The target is a thioredoxin family protein from Bacillales.

Target sequence: MKVEVITSGIEGCPSCKRSVELVKSVLREFSDTEFGEINALEEIDRIQDLGFVSAGAVVIDGKVEFSSTPKEKALRKKLEKLRIRI

Starting binder sequence: QSELEEEREEFREKYGDKDSRKHQLAYFFFDIFFSSASEKDEKTIRKFIRLLEELMEGKATKRSKRELRELAKRYDERFARFLDKIIRYFQ

The two are predicted to dock like this:
């Protein structure tokens, strides 16, 4: 399972930082997970294909699961529904 | 900052729900640019919004497209490259 966070590609994006930190922290509890970042300024075509997203959005296995920075409970619930745990 | 937030919301209402590949990309660019902009640059931000709206409504000229690119480059050269993709979609 690959979990990616959309980042703005510029410094000073608080929602990007919150989402990256949250996702990395939560993924420590799940096995067989990969973390990645989608740099919006370098992957513009991919952002276009994903549709309406904000910086901090979370993409799981190529699907937008959160269109902006998630809350911790919502992220945990989504990952448990996908059922990849240690 | 609150006047700029109002303009951001108006932009979202006008363009954010369009079921169009080019409008969705322009909205995302607007969102990341607006989130990065400083309140100290309000006049430049308002000009940028106006030029982007002209582009999205098919009213852009060769000169207005050039101005839009130059304004984006002031913040980050990568914004100018992102914008070039958007401009090609609205040709």
């Amino acid at each position: 399972m690959k979990v990616e966070v959309i980042t703005s590609g510029i410094e000073g994006c608080p929602s990007c930082k919150r989402s990256v930190e949250l996702v990395k922290s939560v993924l420590r509890e799940f096995s067989d997970t990969e973390f990645g970042e989608i740099n919006a300024l370098e992957e513009i075509d991919r952002i276009q294909d994903l549709g309406f997203v904000s910086a901090g959005a979370v993409v799981i296995d190529g699907k937008v699961e959160f269109s902006s920075t998630p809350k911790e409970k919502a992220l945990r619930k989504k990952l448990e529904k996908l059922r990849i745990r240690i | 900052q609150s006047e700029l937030e109002e303009e951001r919301e108006e932009f979202r209402e006008k363009y954010g729900d369009k079921d169009s590949r080019k409008h969705q990309l322009a909205y995302f660019f607007f969102d990341i640019f607006f989130s990065s902009a400083s309140e100290k640059d309000e006049k430049t931000i308002r000009k940028f919004i106006r030029l982007l709206e002209e582009l999205m409504e098919g009213k852009a000229t060769k000169r207005s497209k050039r101005e839009l690119r130059e304004l984006a480059k002031r913040y980050d050269e990568r914004f100018a490259r992102f914008l070039d993709k958007i401009i090609r979609y609205f040709q």

All structures and binding outcomes here were computed, and none has been checked by experiment.

The first mutant combined F28W, K85Y and Y89F, and was predicted to diminish binding relative to the starting design. The mutations placed new aromatic side chains in the binder's second and fifth helices. Neither version settled into a reliable position on the target, so no contact could explain the decline.

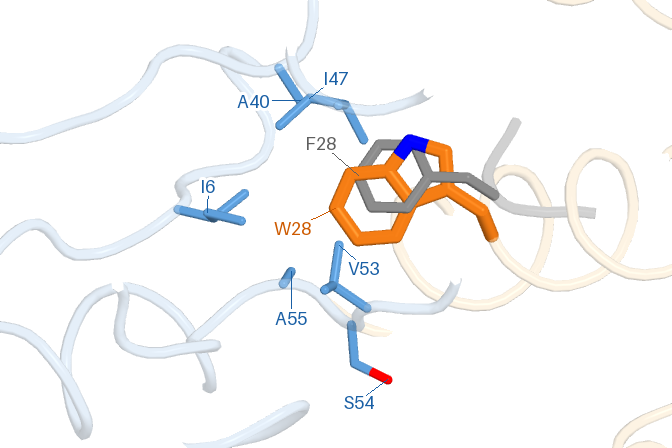
F28W near target Ile47, Val53 and Ala55, with the old side chain in gray, the new one in orange and target residues in blue. Only one of the repeated predictions is pictured each time, with dashes for its possible hydrogen bonds; the discussion ignores those that don't recur across predictions.

D17E left predicted binding about the same. It lengthened an acidic side chain in a binder loop while preserving its charge, and the docking remained uncertain.

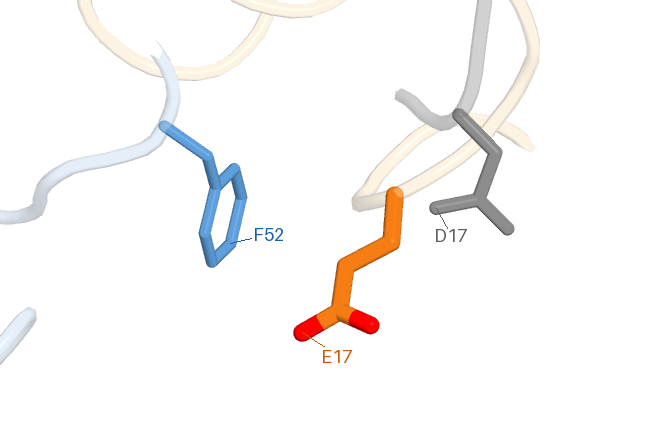
D17E shown with target Phe52.

With R78E, predicted binding was weaker. This reversed a charge in the fifth helix, but without a dependable model of the complex, the loss could not be traced to any target residue.

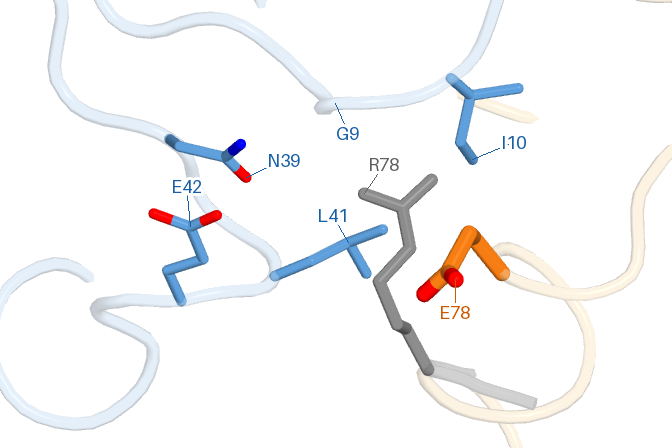
R78E shown with target Ile10, Leu41 and Glu42.

G16L and R21Q together made no appreciable difference to predicted binding. The first helix gained a hydrophobic side chain and the second lost a positive charge, yet the binder's placement stayed unresolved.

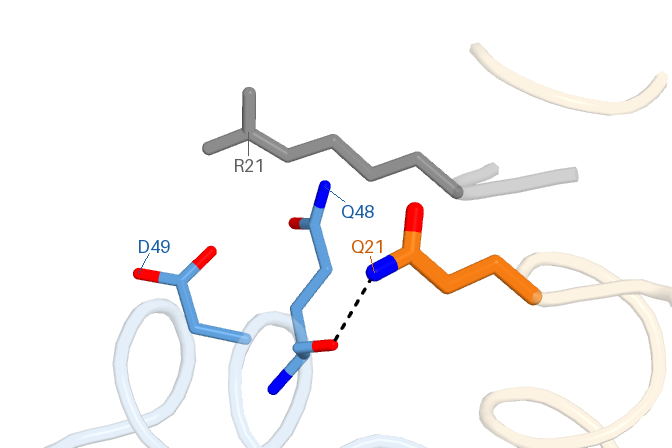
R21Q shown with target Gln48 and Asp49.

The combination of S36I, R78Q and F82I was predicted to destabilize the complex. It added a branched side chain to the second helix and removed a charge and an aromatic ring from the fifth. No trustworthy contacts emerged, and the starting design remained the incumbent.

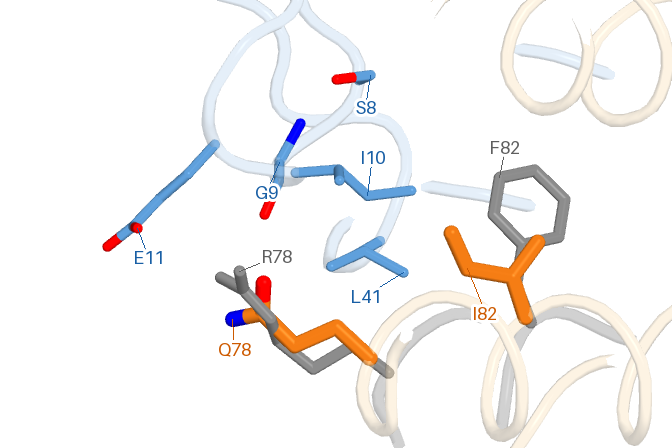
R78Q and F82I near target Ile10 and Leu41, with the old binder laid onto the new pose.

K85R with Y89A was predicted to boost binding, and this mutant became the incumbent. The binder now docked in a defined way. In its fifth helix, Arg85 lay against target Ile44 and formed a salt bridge with target Asp45, while Ala89 made no lasting contact. Arginine's long stem and charged tip suit neighboring hydrophobic and acidic residues, although removing the bulky tyrosine may also have mattered.

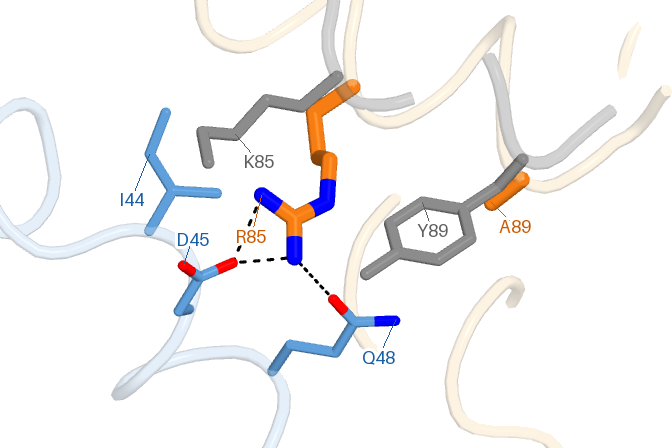
K85R and Y89A shown with target Ile44, Asp45 and Gln48.

Adding E5R and Q24N gave stronger predicted binding, and both were kept. Binder position 5, in the first helix, stayed clear of the target. In the second helix, Gln24 had rested against target Gly51 and Phe52, whereas the shorter Asn24 still touched Phe52 and hydrogen-bonded to the backbone of Gly51 and Val53. Its amide plausibly fitted this loop better, though it was not tested alone. Elsewhere, binder Ile32 reached target Ile10, binder Arg78 paired with target Glu42, and binder Tyr27 lost touch with Phe52.

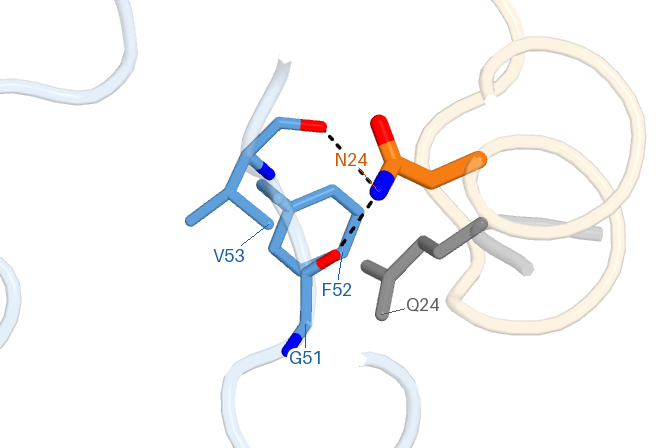
Q24N shown with target Gly51, Phe52 and Val53.

Y27W, S36I and R78K were together predicted to stabilize the complex, producing a new incumbent with a shifted pose. In the second helix, Trp27 leaned on target Phe52 and hydrogen-bonded to Ser54, as an indole's broad ring and NH group allow. Ile36 covered target Ile10, Gly12 and Cys13, where serine had only grazed Ile10. Lys78 lay along target Ile10 and Leu41, giving up arginine's Glu42 salt bridge and its hydrogen bond to the Gly9 backbone. Greater hydrophobic coverage may have outweighed those losses, but no single mutation could be credited.

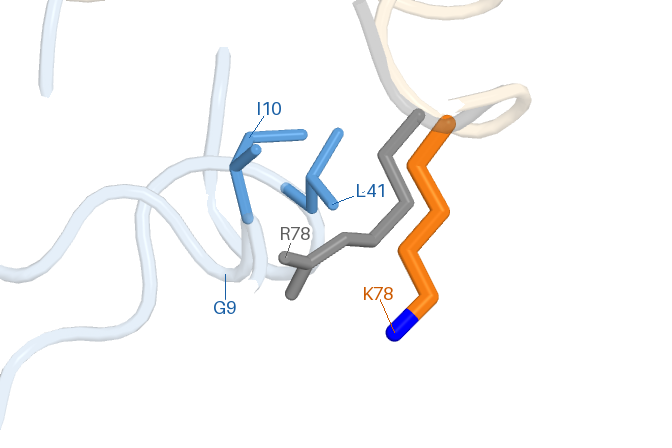
R78K near target Gly9, Ile10 and Leu41, with the old binder laid onto the new pose.

Predicted binding weakened with E39I and K78V, so the incumbent stayed. The binder's loop residue Glu39 had brushed target Pro14, and isoleucine found no steady partner there. Val78 touched target Gly9 and Ile10 but no longer Leu41, perhaps because it was too short. Binder Arg21 gained a salt bridge to target Asp45, but several nonpolar contacts elsewhere disappeared.

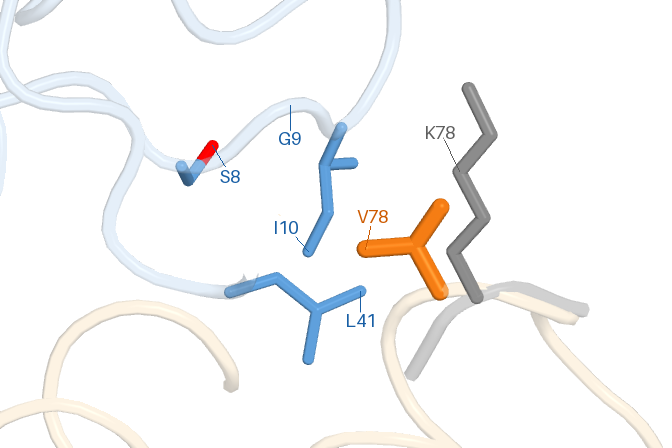
K78V shown with target Gly9, Ile10 and Leu41.

D17E returned alongside T44A, and the pair was predicted to boost binding. Both were carried forward. Binder Asp17 had only skimmed target Phe52, Glu17 made no persistent contact, and binder position 44, in the third helix, was away from the interface before and after. The contacts did not explain this gain.

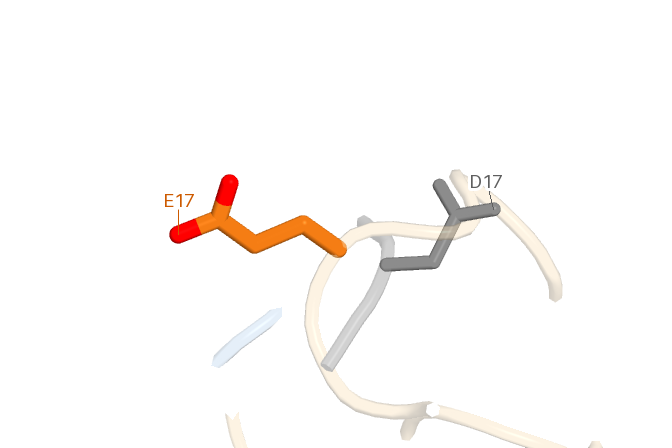
D17E, with no target residue close enough to be drawn.

A mutant carrying D76S and F82L was predicted to diminish binding and was set aside. The binder's loop residue Asp76 had rested on target Ile10, which serine scarcely reached. In the fifth helix, Phe82 had spanned target Ile10, Ala40, Leu41 and Ile44, while leucine retained only Ala40 and Leu41. Both mutations thus reduced the cover over Ile10.

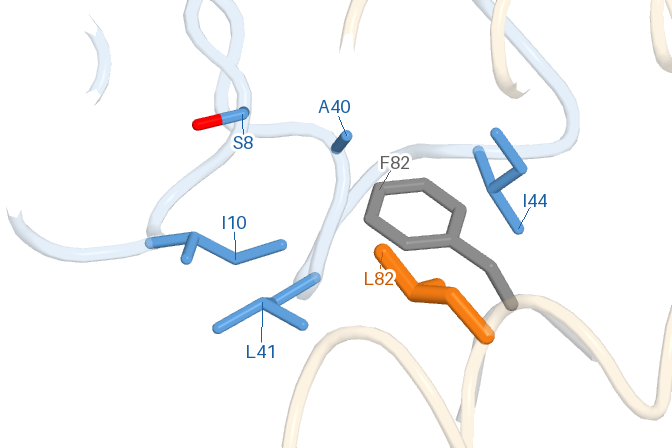
F82L, from the mutant with D76S, shown with target Ile10, Ala40, Leu41 and Ile44.

On its own, F82L made predicted binding far weaker than the incumbent's. Leucine again missed target Ile10 and Ile44, suggesting that this broad hydrophobic patch needed the full ring. Binder Phe28 and Phe29 picked up Ile44, but binder Asp31 lost its hydrogen bond to target Ser54, Arg81 lost its bond to the target's Leu41 backbone, and Ile32 parted from Ile10. Why the decline had been milder with D76S present was not clear from the contacts.

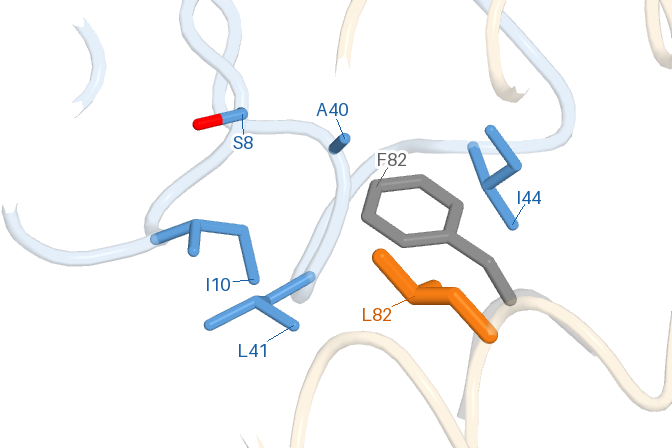
F82L alone, shown with target Ile10, Ala40, Leu41 and Ile44.

R21E with F79L was predicted to destabilize the complex severely. From the second helix, Arg21 had formed salt bridges with target Asp45 and Asp49. Glutamate kept contact with target Gln48 but lost both bridges and placed a negative charge beside Asp49. Position 79, in the fifth helix, touched target Ile10 as either phenylalanine or leucine. Charge reversal was therefore the likelier cause, although the two mutations were not separated.

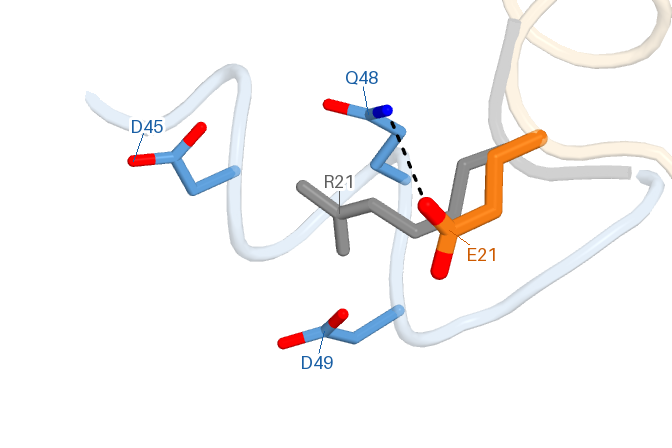
R21E shown with target Asp45, Gln48 and Asp49.

The single mutation L25A was predicted to diminish binding sharply. Leu25, in the second helix, had lain across target Ile44 and Gln48, and alanine reached only Gln48. Trimming it to a methyl group probably left Ile44 poorly buried. Binder Ile32 and Arg81 also lost their respective contacts with target Ile10 and the Leu41 backbone, despite a new hydrogen bond from binder Lys78 to the target's Gly9 backbone.

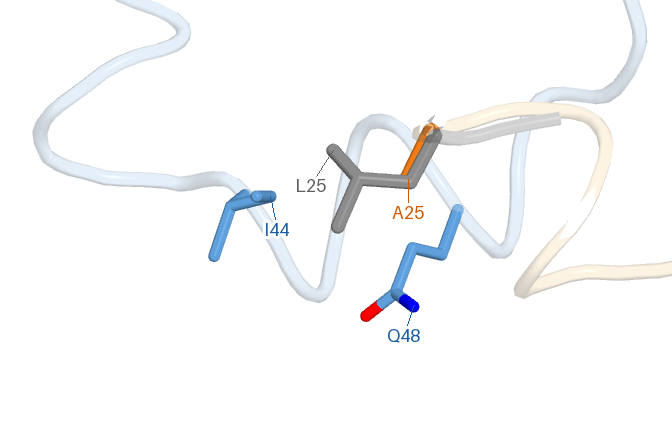
L25A shown with target Ile44 and Gln48.

Predicted binding was much weaker with F28I and D31E, both in the second helix. Phe28 had nestled among target Ile6, Ser8, Ala40, Ile47, Val53, Ser54 and Ala55, while Asp31 hydrogen-bonded to Ser54. The mutant no longer had a reliable docking position. Losing a ring that filled such a pocket seemed the likelier reason, but the longer acid could have contributed.

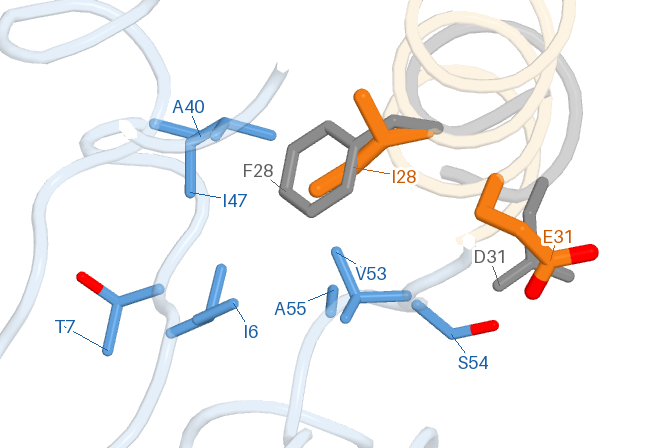
F28I and D31E shown with target Ile6, Ile47, Val53, Ser54 and Ala55.

I32V was predicted to stabilize the complex and was adopted. Valine, one carbon smaller, preserved this second-helix position's contacts with target Ser8 and Ile10, while binder Ile36 regained a contact with target Cys13. The smaller side chain may have let the helix sit more snugly against this loop.

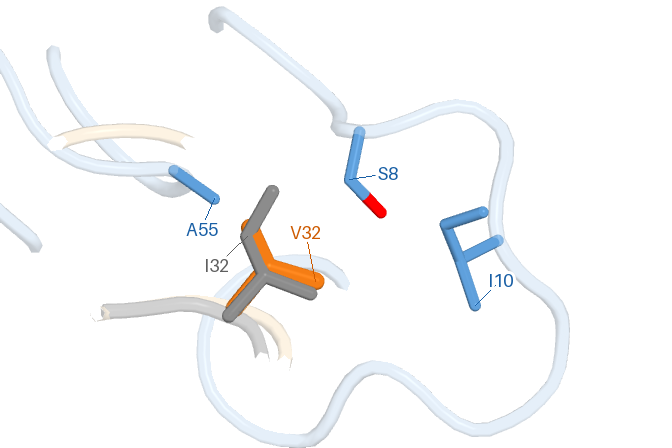
I32V shown with target Ser8, Ile10 and Ala55.

That mutant was the best design overall, with a confidently modelled interface and far stronger predicted binding than the start. It carried E5R, D17E, Q24N, Y27W, I32V, S36I, T44A, R78K, K85R and Y89A.

Final binder sequence: QSELREEREEFREKYGEKDSRKHNLAWFFFDVFFSIASEKDEKAIRKFIRLLEELMEGKATKRSKRELRELAKRYDEKFARFLDRIIRAFQ

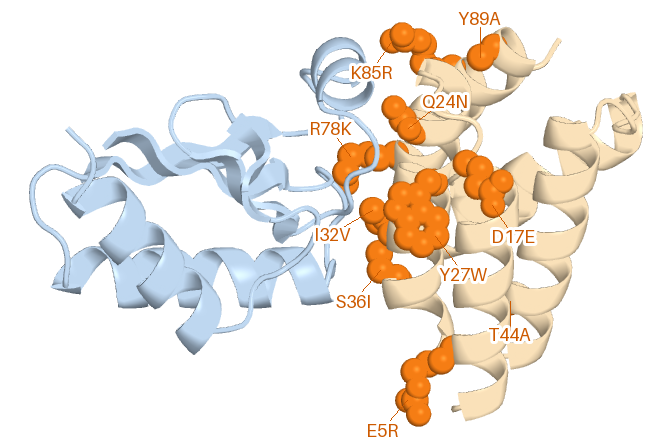
The whole final complex, with the target in pale blue, the binder in pale orange and side chains that differ from the start as orange spheres.

Against this target, the predictions favored a hydrophobic core supplied by the binder's second and fifth helices. Phe28 filled the pocket around target Ile6, Ile47 and Ala55, Phe82 covered target Ile10, Ala40 and Leu41, and Leu25 lay over target Ile44. Along the target's Ser8 to Cys13 loop, the preferred design used a compact valine at binder position 32 and an isoleucine at 36, with Phe79 and the long stem of Lys78 also meeting Ile10.

Around that core, the models favored arginines at binder positions 21 and 85, facing the acidic patch of target Asp45 and Asp49. Binder Trp27 joined aromatic contact at target Phe52 with a hydrogen bond to Ser54, while Asn24, Asp31 and Arg81 supplied further hydrogen bonds. The predictions argued most clearly against shrinking Leu25 or Phe82. On evidence from paired mutations, they also discouraged replacing the Phe28 ring, shortening Lys78 to valine, or placing a negative charge opposite the target's aspartates.